Client: My target is the bacterial transcriptional regulator MntR. The site mixes exposed aliphatic and aromatic side chains with lysines and an arginine, so a binder has to cover greasy surface while accommodating the charges around it.

The target sequence is: MNSIQLSAQMEDYLEAIHLVCAEQGVARIKSIANKLRVSYPSVVGAIKSLKAKNLVQQEHYGYIRLTEEGREIAGAVSHRHEVLTRFLMDILDLDQETASNDACKLEHSVSPETVQRLRSMALFMEKDPEIHQDWRKEFRCFYSANENRERT

My starting 76-residue minibinder is: SELRRRIEELIAEGSPYAPTARKMLAAVERVEAAGGESPADREADIFNALEVIFARDFPDAPDSEVEAFYRELFGQ

Predicted complex (target, then binder):
């Protein structure tokens, strides 16, 4: 199956448009630029590219919307972000800010199979009756000891 | 063109938007001189340039003001 391959940057734009539309009802060049902290010319170039791929539409008064295909891709990106963020927080014991930032960096580089396995591993560790109920405390003790040894 | 004429009218009237309209006129001329690939692509390039200029000059303008400005400018 030959789906559209997008750069990490273009996937970020689709997700940003999706979120801005959900939050504000409409997406404009200014709103997207603020969300991604990029320049207006960068947004203009990205929108032109995404329009050529039929992933966004530009309407009267500058309103930008996702097409159906654009929404599907944005939804997939958001799903990967959510799975990675939850894994980093709930399994690796990272704080929310670190987990979210790292998820943003990872979500474009990991394969769909890897994301699926991370989600499956998290579910397994929370629901499998053969795993001790306080595995998080045990893991925290374990990694704290290992990290102290690697200190020198 | 009708868009160029409307921009020129804003300048001639001494509108509070006149300085911004001059920037917009220059942008229209740059896009038209570049030639572009199709009429639809050129129109989109012009619109994007106008929106960027407006957003930079009036960063706090409410959406209703922005919409009214473009409705007047594009005759909608």
């Amino acid at each position: 199956m030959n789906s559209i391959q997008l750069s990490a940057q273009m996937e970020d734009y689709l997700e940003a448009i999706h979120l801005v539309c959900a939050e504000q009802g409409v997406a404009r060049i200014k709103s997207i630029a603020n969300k991604l902290r990029v320049s207006y010319p960068s947004v203009v170039g990205a929108i032109k590219s995404l329009k050529a791929k039929n992933l966004v539409q530009q309407e009267h008064y500058g309103y930008i919307r996702l097409t159906e295909e654009g929404r599907e891709i944005a939804g997939a990106v958001s799903h990967r972000h959510e799975v990675l963020t939850r894994f980093l927080m709930d399994i690796l014991d990272l704080d929310q800010e670190t987990a979210s930032n790292d998820a943003c960096k990872l979500e474009h580089s990991v394969s769909p199979e890897t994301v699926q396995r991370l989600r499956s591993m998290a579910l397994f560790m929370e629901k499998d009756p053969e795993i001790h109920q306080d595995w998080r405390k045990e893991f925290r003790c374990f990694y704290s000891a290992n990290e102290n040894r690697e200190r020198t | 063109s009708e868009l160029r004429r409307r921009i020129e009218e804003l300048i001639a009237e001494g509108s509070p938007y006149a300085p911004t309209a001059r920037k917009m006129l220059a942008a229209v001329e740059r896009v038209e001189a570049a030639g572009g690939e199709s009429p639809a692509d050129r129109e989109a390039d012009i619109f994007n340039a106008l929106e960027v200029i407006f957003a930079r000059d009036f960063p706090d303008a409410p959406d209703s003001e922005v919409e009214a400005f473009y409705r007047e400018l594009f005759g909608q």

Consultant: Every structure and binding outcome here is computed, and none is measured. In the starting model, the binder's third helix lies across target Ile29, Tyr40 and Val44, with salt bridges to Arg28 and Lys48. Its fourth helix meets target Tyr61 and Tyr63. We compare each variant with the parent sequence, meaning the best design so far.

Client: Estimate what Ala44Gly, Phe58Trp and Arg71Asp together do to binding.

Consultant: They likely improve it, and this variant becomes the parent sequence. In helix four, Asp71 keeps arginine's packing against target Tyr61 and adds a hydrogen bond to it. Gly44 only grazes the target, and loop position 58 makes no lasting contact with either ring. The new bond is a plausible cause, but the three swaps aren't separated.

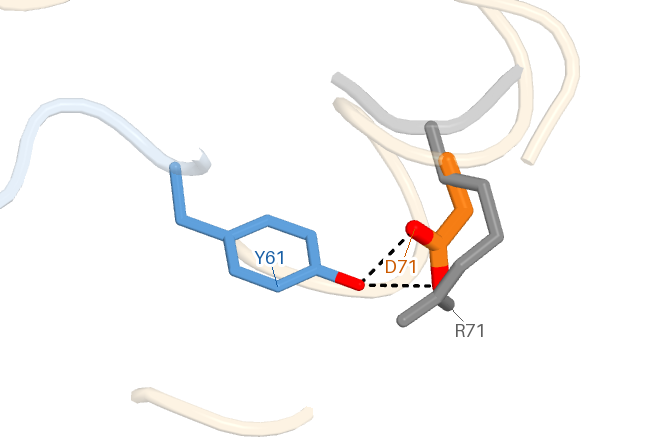
Arg71Asp beside target Tyr61, with the old side chain gray, the new one orange and target residues blue. Only one of the repeated predictions is pictured each time, with dashes for its possible hydrogen bonds; a bond that most other predictions lack is treated as absent in the text.

Client: Are Glu51Met and Tyr70Asp likely to be harmful?

Consultant: Yes, likely harmful, and the model finds no reliable docking arrangement. Glu51 in helix three lies against target Arg28 and Ile29, while Tyr70 in helix four rests on Tyr61. Removing an acid near an arginine or a ring from an aromatic contact could each be costly.

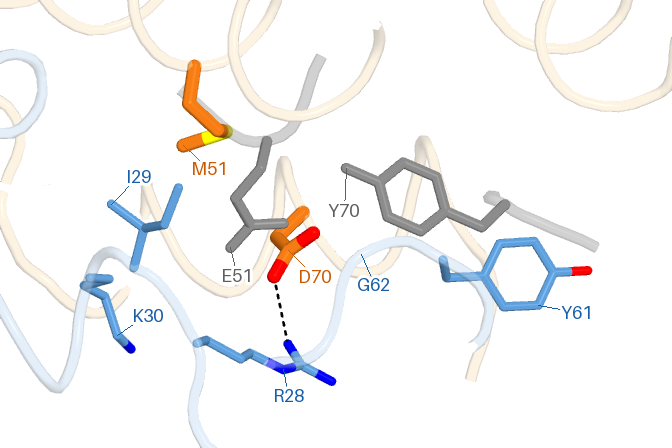
Glu51Met and Tyr70Asp with target Arg28, Ile29, Lys30, Tyr61 and Gly62.

Client: Does Asp71Leu help or hurt?

Consultant: It is predicted to hurt, leaving the binder's placement uncertain. Leucine cannot reproduce aspartate's hydrogen bond to target Tyr61, which suggests this position benefits from a polar group as well as packing.

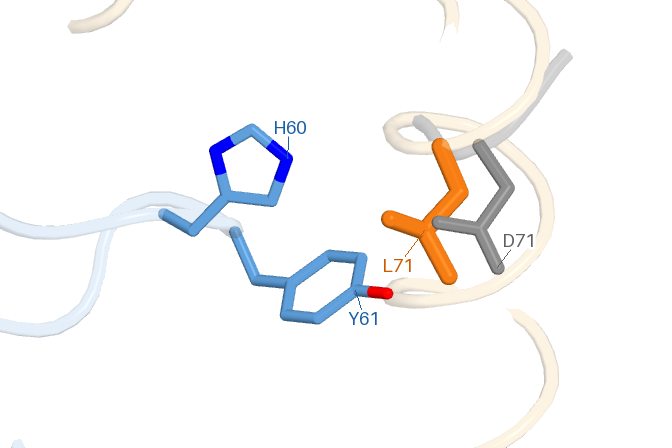
Asp71Leu laid onto the earlier design's pose, near target His60 and Tyr61.

Client: Do Ala55Glu, Pro59Ile and Gln76Arg give better affinity than the parent sequence?

Consultant: No, predicted affinity is poorer, with no dependable model of the complex. In the parent sequence, Ala55 of helix three sits against target Lys30 and Tyr40, the backbone of loop residue Pro59 bonds to Lys30, and terminal Gln76 bonds to His60. Glutamate might crowd alanine's spot, or isoleucine might loosen the loop, but neither is isolated.

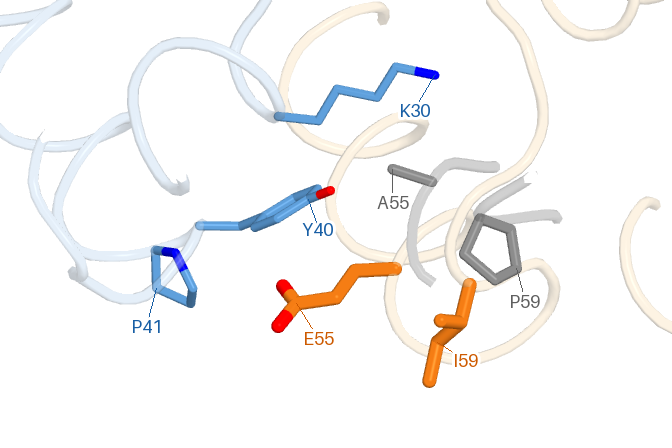
Ala55Glu and Pro59Ile with target Lys30, Tyr40 and Pro41.

Client: Tell me plainly whether Glu51Asp helps or harms.

Consultant: It helps in the prediction, and we carry it forward. Where glutamate packs against target Arg28 and Ile29, the shorter acid hydrogen-bonds to the Ile29 backbone, which may suit this version of the interface. Binder Phe74 also gains contact with target Tyr61, while Glu67 loses it.

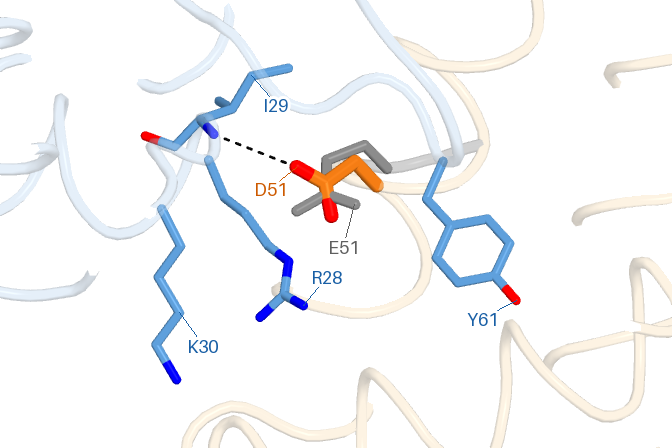
Glu51Asp with target Arg28, Ile29, Lys30 and Tyr61.

Client: Can I order Glu67Tyr without worrying about losing binding?

Consultant: No, predicted binding drops. This helix-four glutamate forms a salt bridge with target Arg28 in the current parent sequence. Tyrosine instead leans on target Val26 and Tyr63, and that packing apparently doesn't make up for the change.

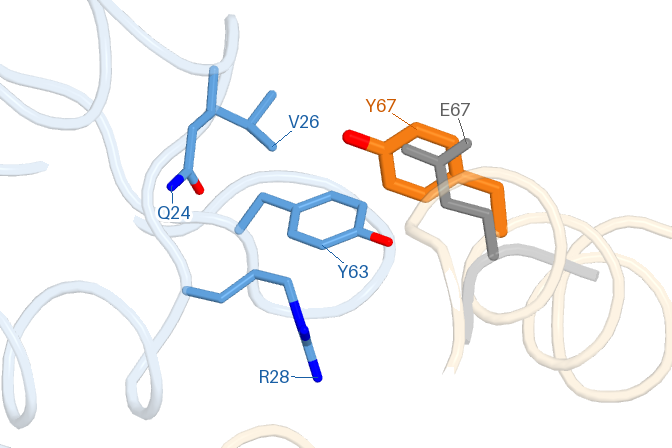
Glu67Tyr with target Gln24, Val26, Arg28 and Tyr63.

Client: What is your estimate for Asn48Leu?

Consultant: It likely improves binding, and becomes part of the parent sequence. Asparagine, in helix three, touches target Ile29 and Val44 and hydrogen-bonds to Gln58. Leucine gives up that bond but packs against all of them, plus target Ile47 and Lys48. This largely hydrophobic patch seems better served by a nonpolar side chain.

The binder's Gly44 backbone now bonds to Gln58, and Glu67 packs against target Tyr61 and Tyr63, although binder Phe47 and Ala55 lose some contact.

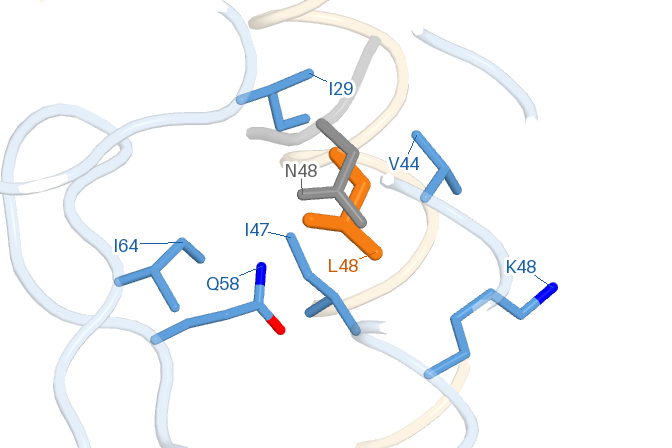
Asn48Leu among target Ile29, Val44, Ile47, Lys48, Gln58 and Ile64.

Client: Is Leu48Phe with Val66Ala likely to do harm?

Consultant: Yes, it is likely harmful. Phenylalanine reaches the same target residues as leucine, while alanine loses valine's contact from helix four to target Arg28. The ring may fit less well, or the lost packing may matter. Added contacts from binder Ala55 and Phe74 don't compensate.

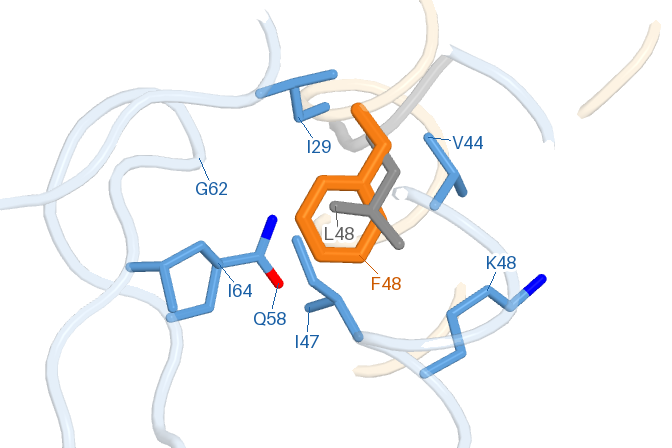
Leu48Phe among target Ile29, Val44, Ile47, Lys48, Gln58, Gly62 and Ile64.

Client: Do Gly44Asn, Leu48Ile and Tyr70Ala help or hurt?

Consultant: They are predicted to hurt badly, and no convincing complex emerges. Asparagine adds bulk where the binder's backbone bonds to target Gln58, isoleucine shifts the branch point at the hydrophobic patch, and alanine removes the ring against target Tyr61. Any of these could contribute.

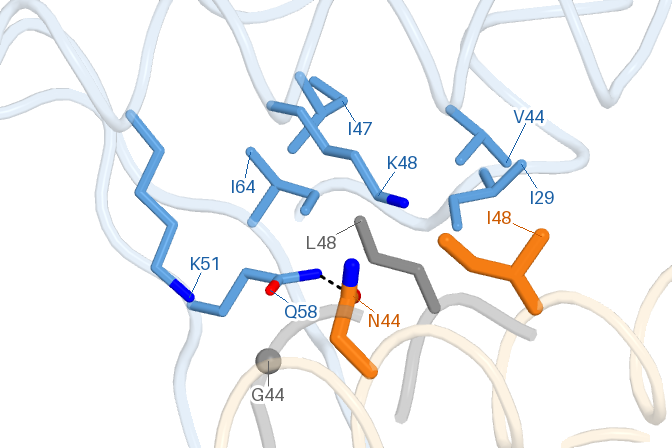
Leu48Ile and Gly44Asn with target Ile29, Val44, Ile47, Lys48, Lys51, Gln58 and Ile64.

Client: Does Gln76Asp improve on the parent sequence's affinity?

Consultant: No, computed affinity is poorer. The terminal glutamine has no persistent contact at this stage, and aspartate gains a hydrogen bond to target Tyr61. Binder Ala55 and Phe74 gain contacts too, but Glu67 stops packing against target Tyr61 and Tyr63. A new bond may not be worth the rearrangement around it.

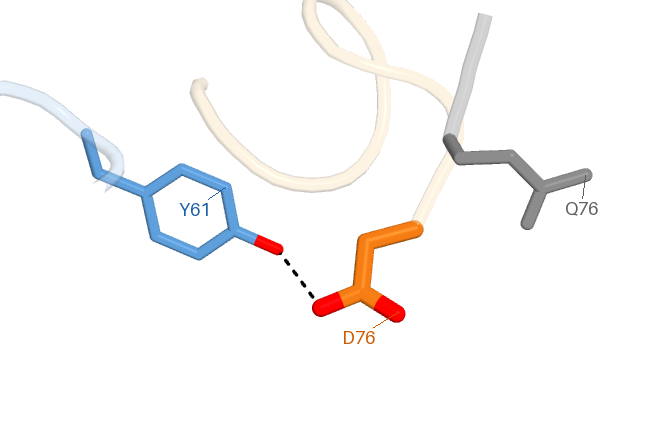
Gln76Asp beside target Tyr61.

Client: Plainly, do Asp51Glu and Glu67Gln help or harm?

Consultant: They harm predicted binding by a wide margin. Either acid at 51 pairs with target Arg28 and packs on Ile29. Gln67 keeps the contact with target Tyr61 and the hydrogen bond to Tyr63, but loses packing on Tyr63, along with glutamate's charge. Such modest contact changes don't explain so large a drop.

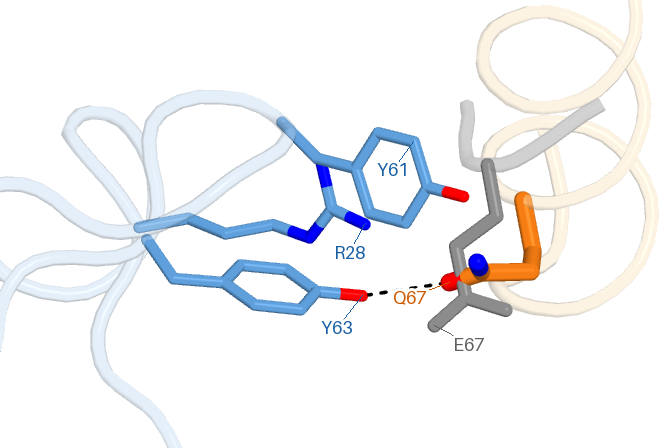
Glu67Gln with target Arg28, Tyr61 and Tyr63.

Client: Can I safely order Leu48Lys, Ala61Phe and Glu67Ala?

Consultant: No, binding is expected to fall sharply, with no trustworthy placement. Lysine would put a positive charge on the hydrophobic patch, beside the target's own Lys48. Ala67 gives up glutamate's reach to target Tyr61 and Tyr63, and Phe61 enlarges a loop residue that only brushes target Lys30. I suspect the lysine, though it isn't tested alone.

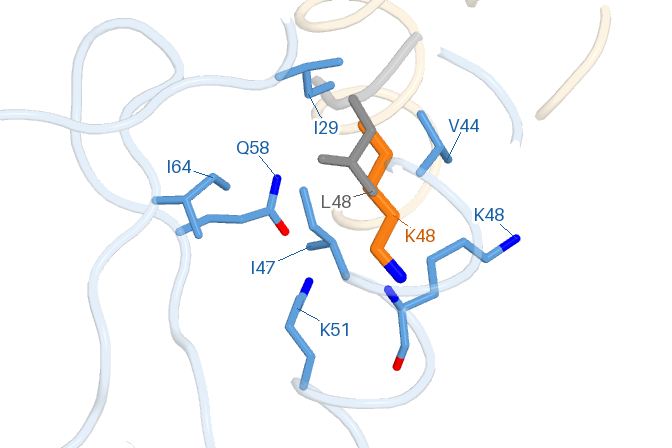
Leu48Lys laid onto the earlier design's pose, among target Ile29, Val44, Ile47, Lys48, Lys51, Gln58 and Ile64.

Client: How do you expect Arg56Leu to affect binding?

Consultant: It likely maintains it, so the parent sequence stays. Both side chains pack against target Tyr40 from the end of helix three, and binder Ala55 regains contact with target Lys30. Arginine's hydrocarbon stem may matter more here than its charge.

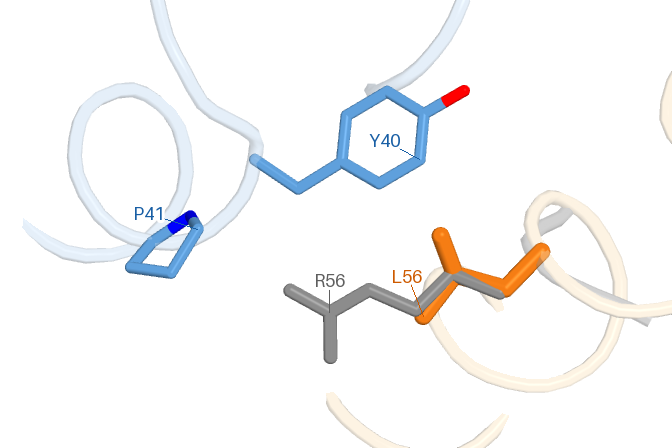
Arg56Leu with target Tyr40 and Pro41.

Client: Are Leu48Ile, Pro59Lys and Glu67Ala likely to be harmful?

Consultant: Yes, likely very harmful, and the docking is unresolved. Isoleucine reshapes the contact with the hydrophobic patch, lysine brings a like charge to the loop that bonds to target Lys30, and alanine strips the side chain meeting target Tyr61 and Tyr63. Both variants with isoleucine at binder position 48 fare badly, but each has other swaps.

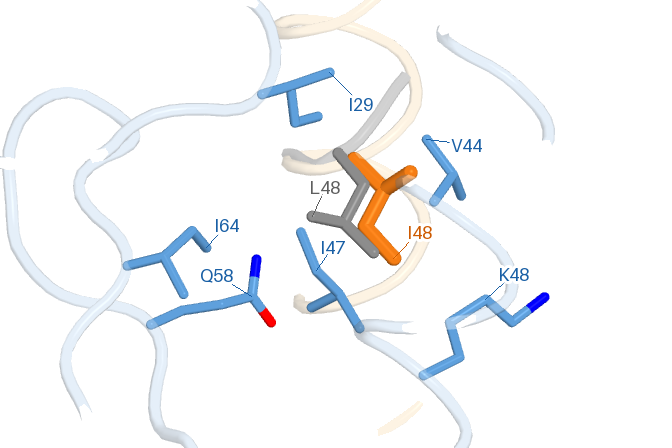
Leu48Ile laid onto the earlier design's pose, among target Ile29, Val44, Ile47, Lys48, Gln58 and Ile64.

Client: Does Phe54Leu help or hurt?

Consultant: It is predicted to help, and we keep it. Neither residue at this helix-three position has a stable target contact, so the interface doesn't explain the gain. Packing within the binder is one possibility.

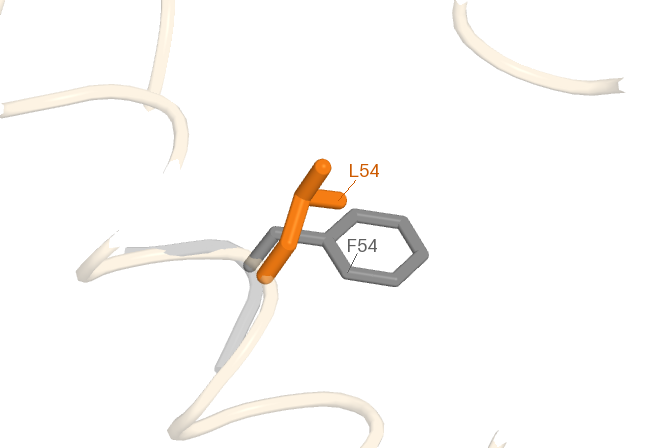
Phe54Leu, with no target residue close enough to be drawn.

Client: Do Phe47Ile and Asp51Glu give better affinity than the parent sequence?

Consultant: Yes, modelled affinity is better, and both swaps carry forward. Binder position 47 goes from skimming target Gln58 to skimming Gln58 and Gly62. Glu51 keeps the salt bridge with target Arg28 and the packing on Ile29, losing the backbone hydrogen bond but reaching Gly62. Binder Val52 loses contact with Ile29.

Aspartate comes out ahead earlier, so the preferred acid may depend on its neighbours. The smaller residue at 47 could make room for glutamate, but neither swap gets sole credit.

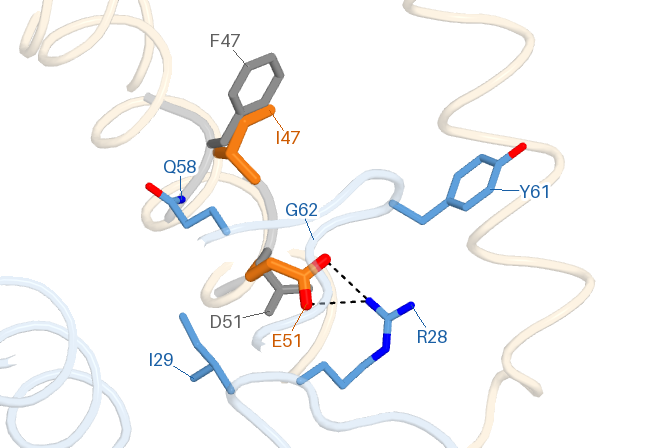
Asp51Glu and Phe47Ile with target Arg28, Ile29, Gln58, Tyr61 and Gly62.

Client: Tell me plainly whether Glu67Val helps or harms.

Consultant: Neither, really, in the prediction, so Glu67 stays. Valine still touches target Tyr61 but loses the packing and hydrogen bond with Tyr63. Binder Asp63 takes over both, which may offset the loss. The charge at 67 seems dispensable in this setting.

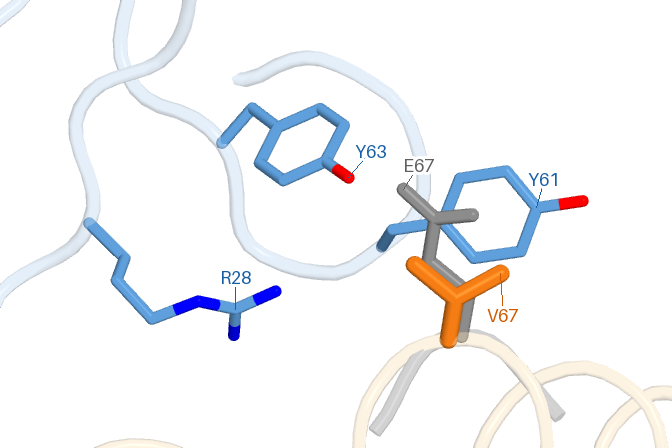
Glu67Val with target Arg28, Tyr61 and Tyr63.

Client: Can I order Ile47Phe, Leu48Phe and Glu51Val without losing binding?

Consultant: No, predicted binding drops steeply, and the model cannot place the binder with confidence. Valine cannot form glutamate's salt bridge with target Arg28, and adjacent rings may crowd the area around target Ile29 and Gln58. Their separate effects are unknown.

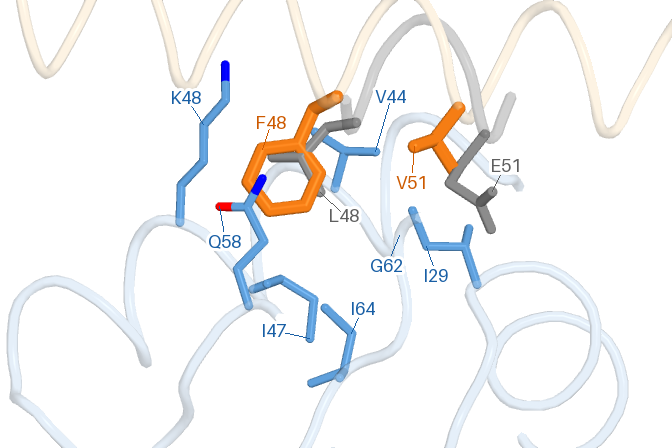
Leu48Phe and Glu51Val with target Ile29, Val44, Ile47, Lys48, Gln58, Gly62 and Ile64.

Client: Estimate the effect of Asp60Pro.

Consultant: It likely impairs binding. This loop aspartate has no regular target contact, and proline only just reaches target Lys30, so contacts say little. A second proline might constrain the loop where the Pro59 backbone bonds to Lys30.

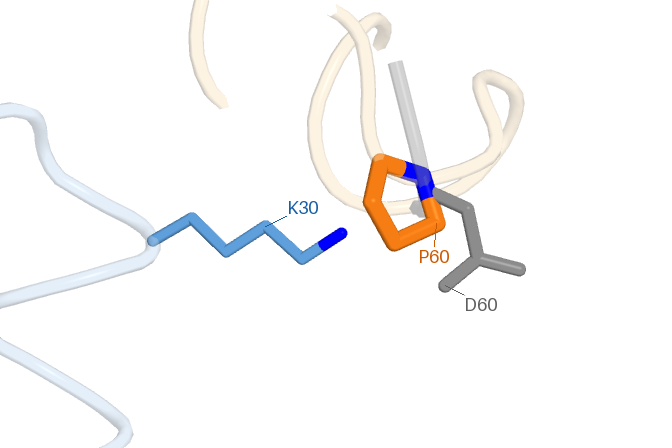
Asp60Pro near target Lys30.

Client: Which design is best overall?

Consultant: The one formed by adding Phe47Ile and Asp51Glu to its parent sequence. It is predicted to bind far better than the start, with a confidently modelled interface. It carries Ala44Gly, Phe47Ile, Asn48Leu, Phe54Leu, Phe58Trp and Arg71Asp, with position 51 back at glutamate.

Its sequence is: SELRRRIEELIAEGSPYAPTARKMLAAVERVEAAGGESPADREGDIILALEVILARDWPDAPDSEVEAFYDELFGQ

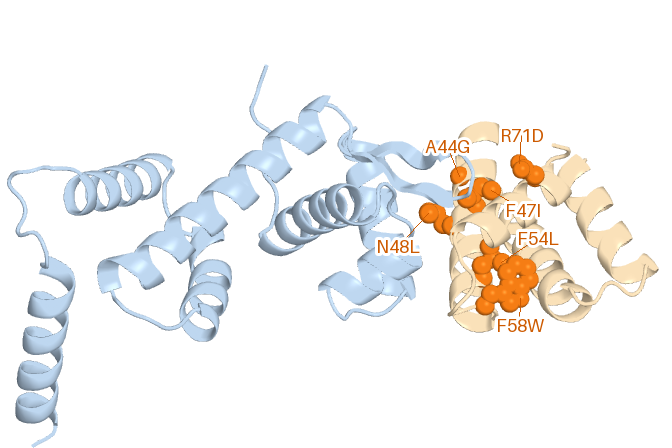
The whole final complex, with the target pale blue, the binder pale orange and side chains that differ from the start as orange spheres.

Client: So what does this target want from a binder?

Consultant: The predictions favor leucine at binder position 48, covering the patch around target Ile29, Val44 and Ile47. They favor an acid at 51 facing target Arg28, with the better length depending on context. At target Tyr61, they favor an aspartate at 71 that can hydrogen-bond, and every improved design keeps Tyr70 alongside it.

The best model also bonds the Gly44 and Pro59 backbones to target Gln58 and Lys30, pairs Asp45 with target Lys48, and sets Asp63 and Val66 against Arg28. Binder Val52, Ala55 and Arg56 cover target Tyr40. Most of these are never varied alone, so their individual importance is uncertain. Position 56 tolerates leucine, and 67 tolerates valine, with Asp63 stepping in at target Tyr63.

The predictions argue against Leu71, Tyr67, Asp76 and Pro60, each tested singly. From combined swaps, they more tentatively discourage replacing Leu48 with a ring, a beta-branched residue or a charge, removing the acid at 51, or shrinking Tyr70.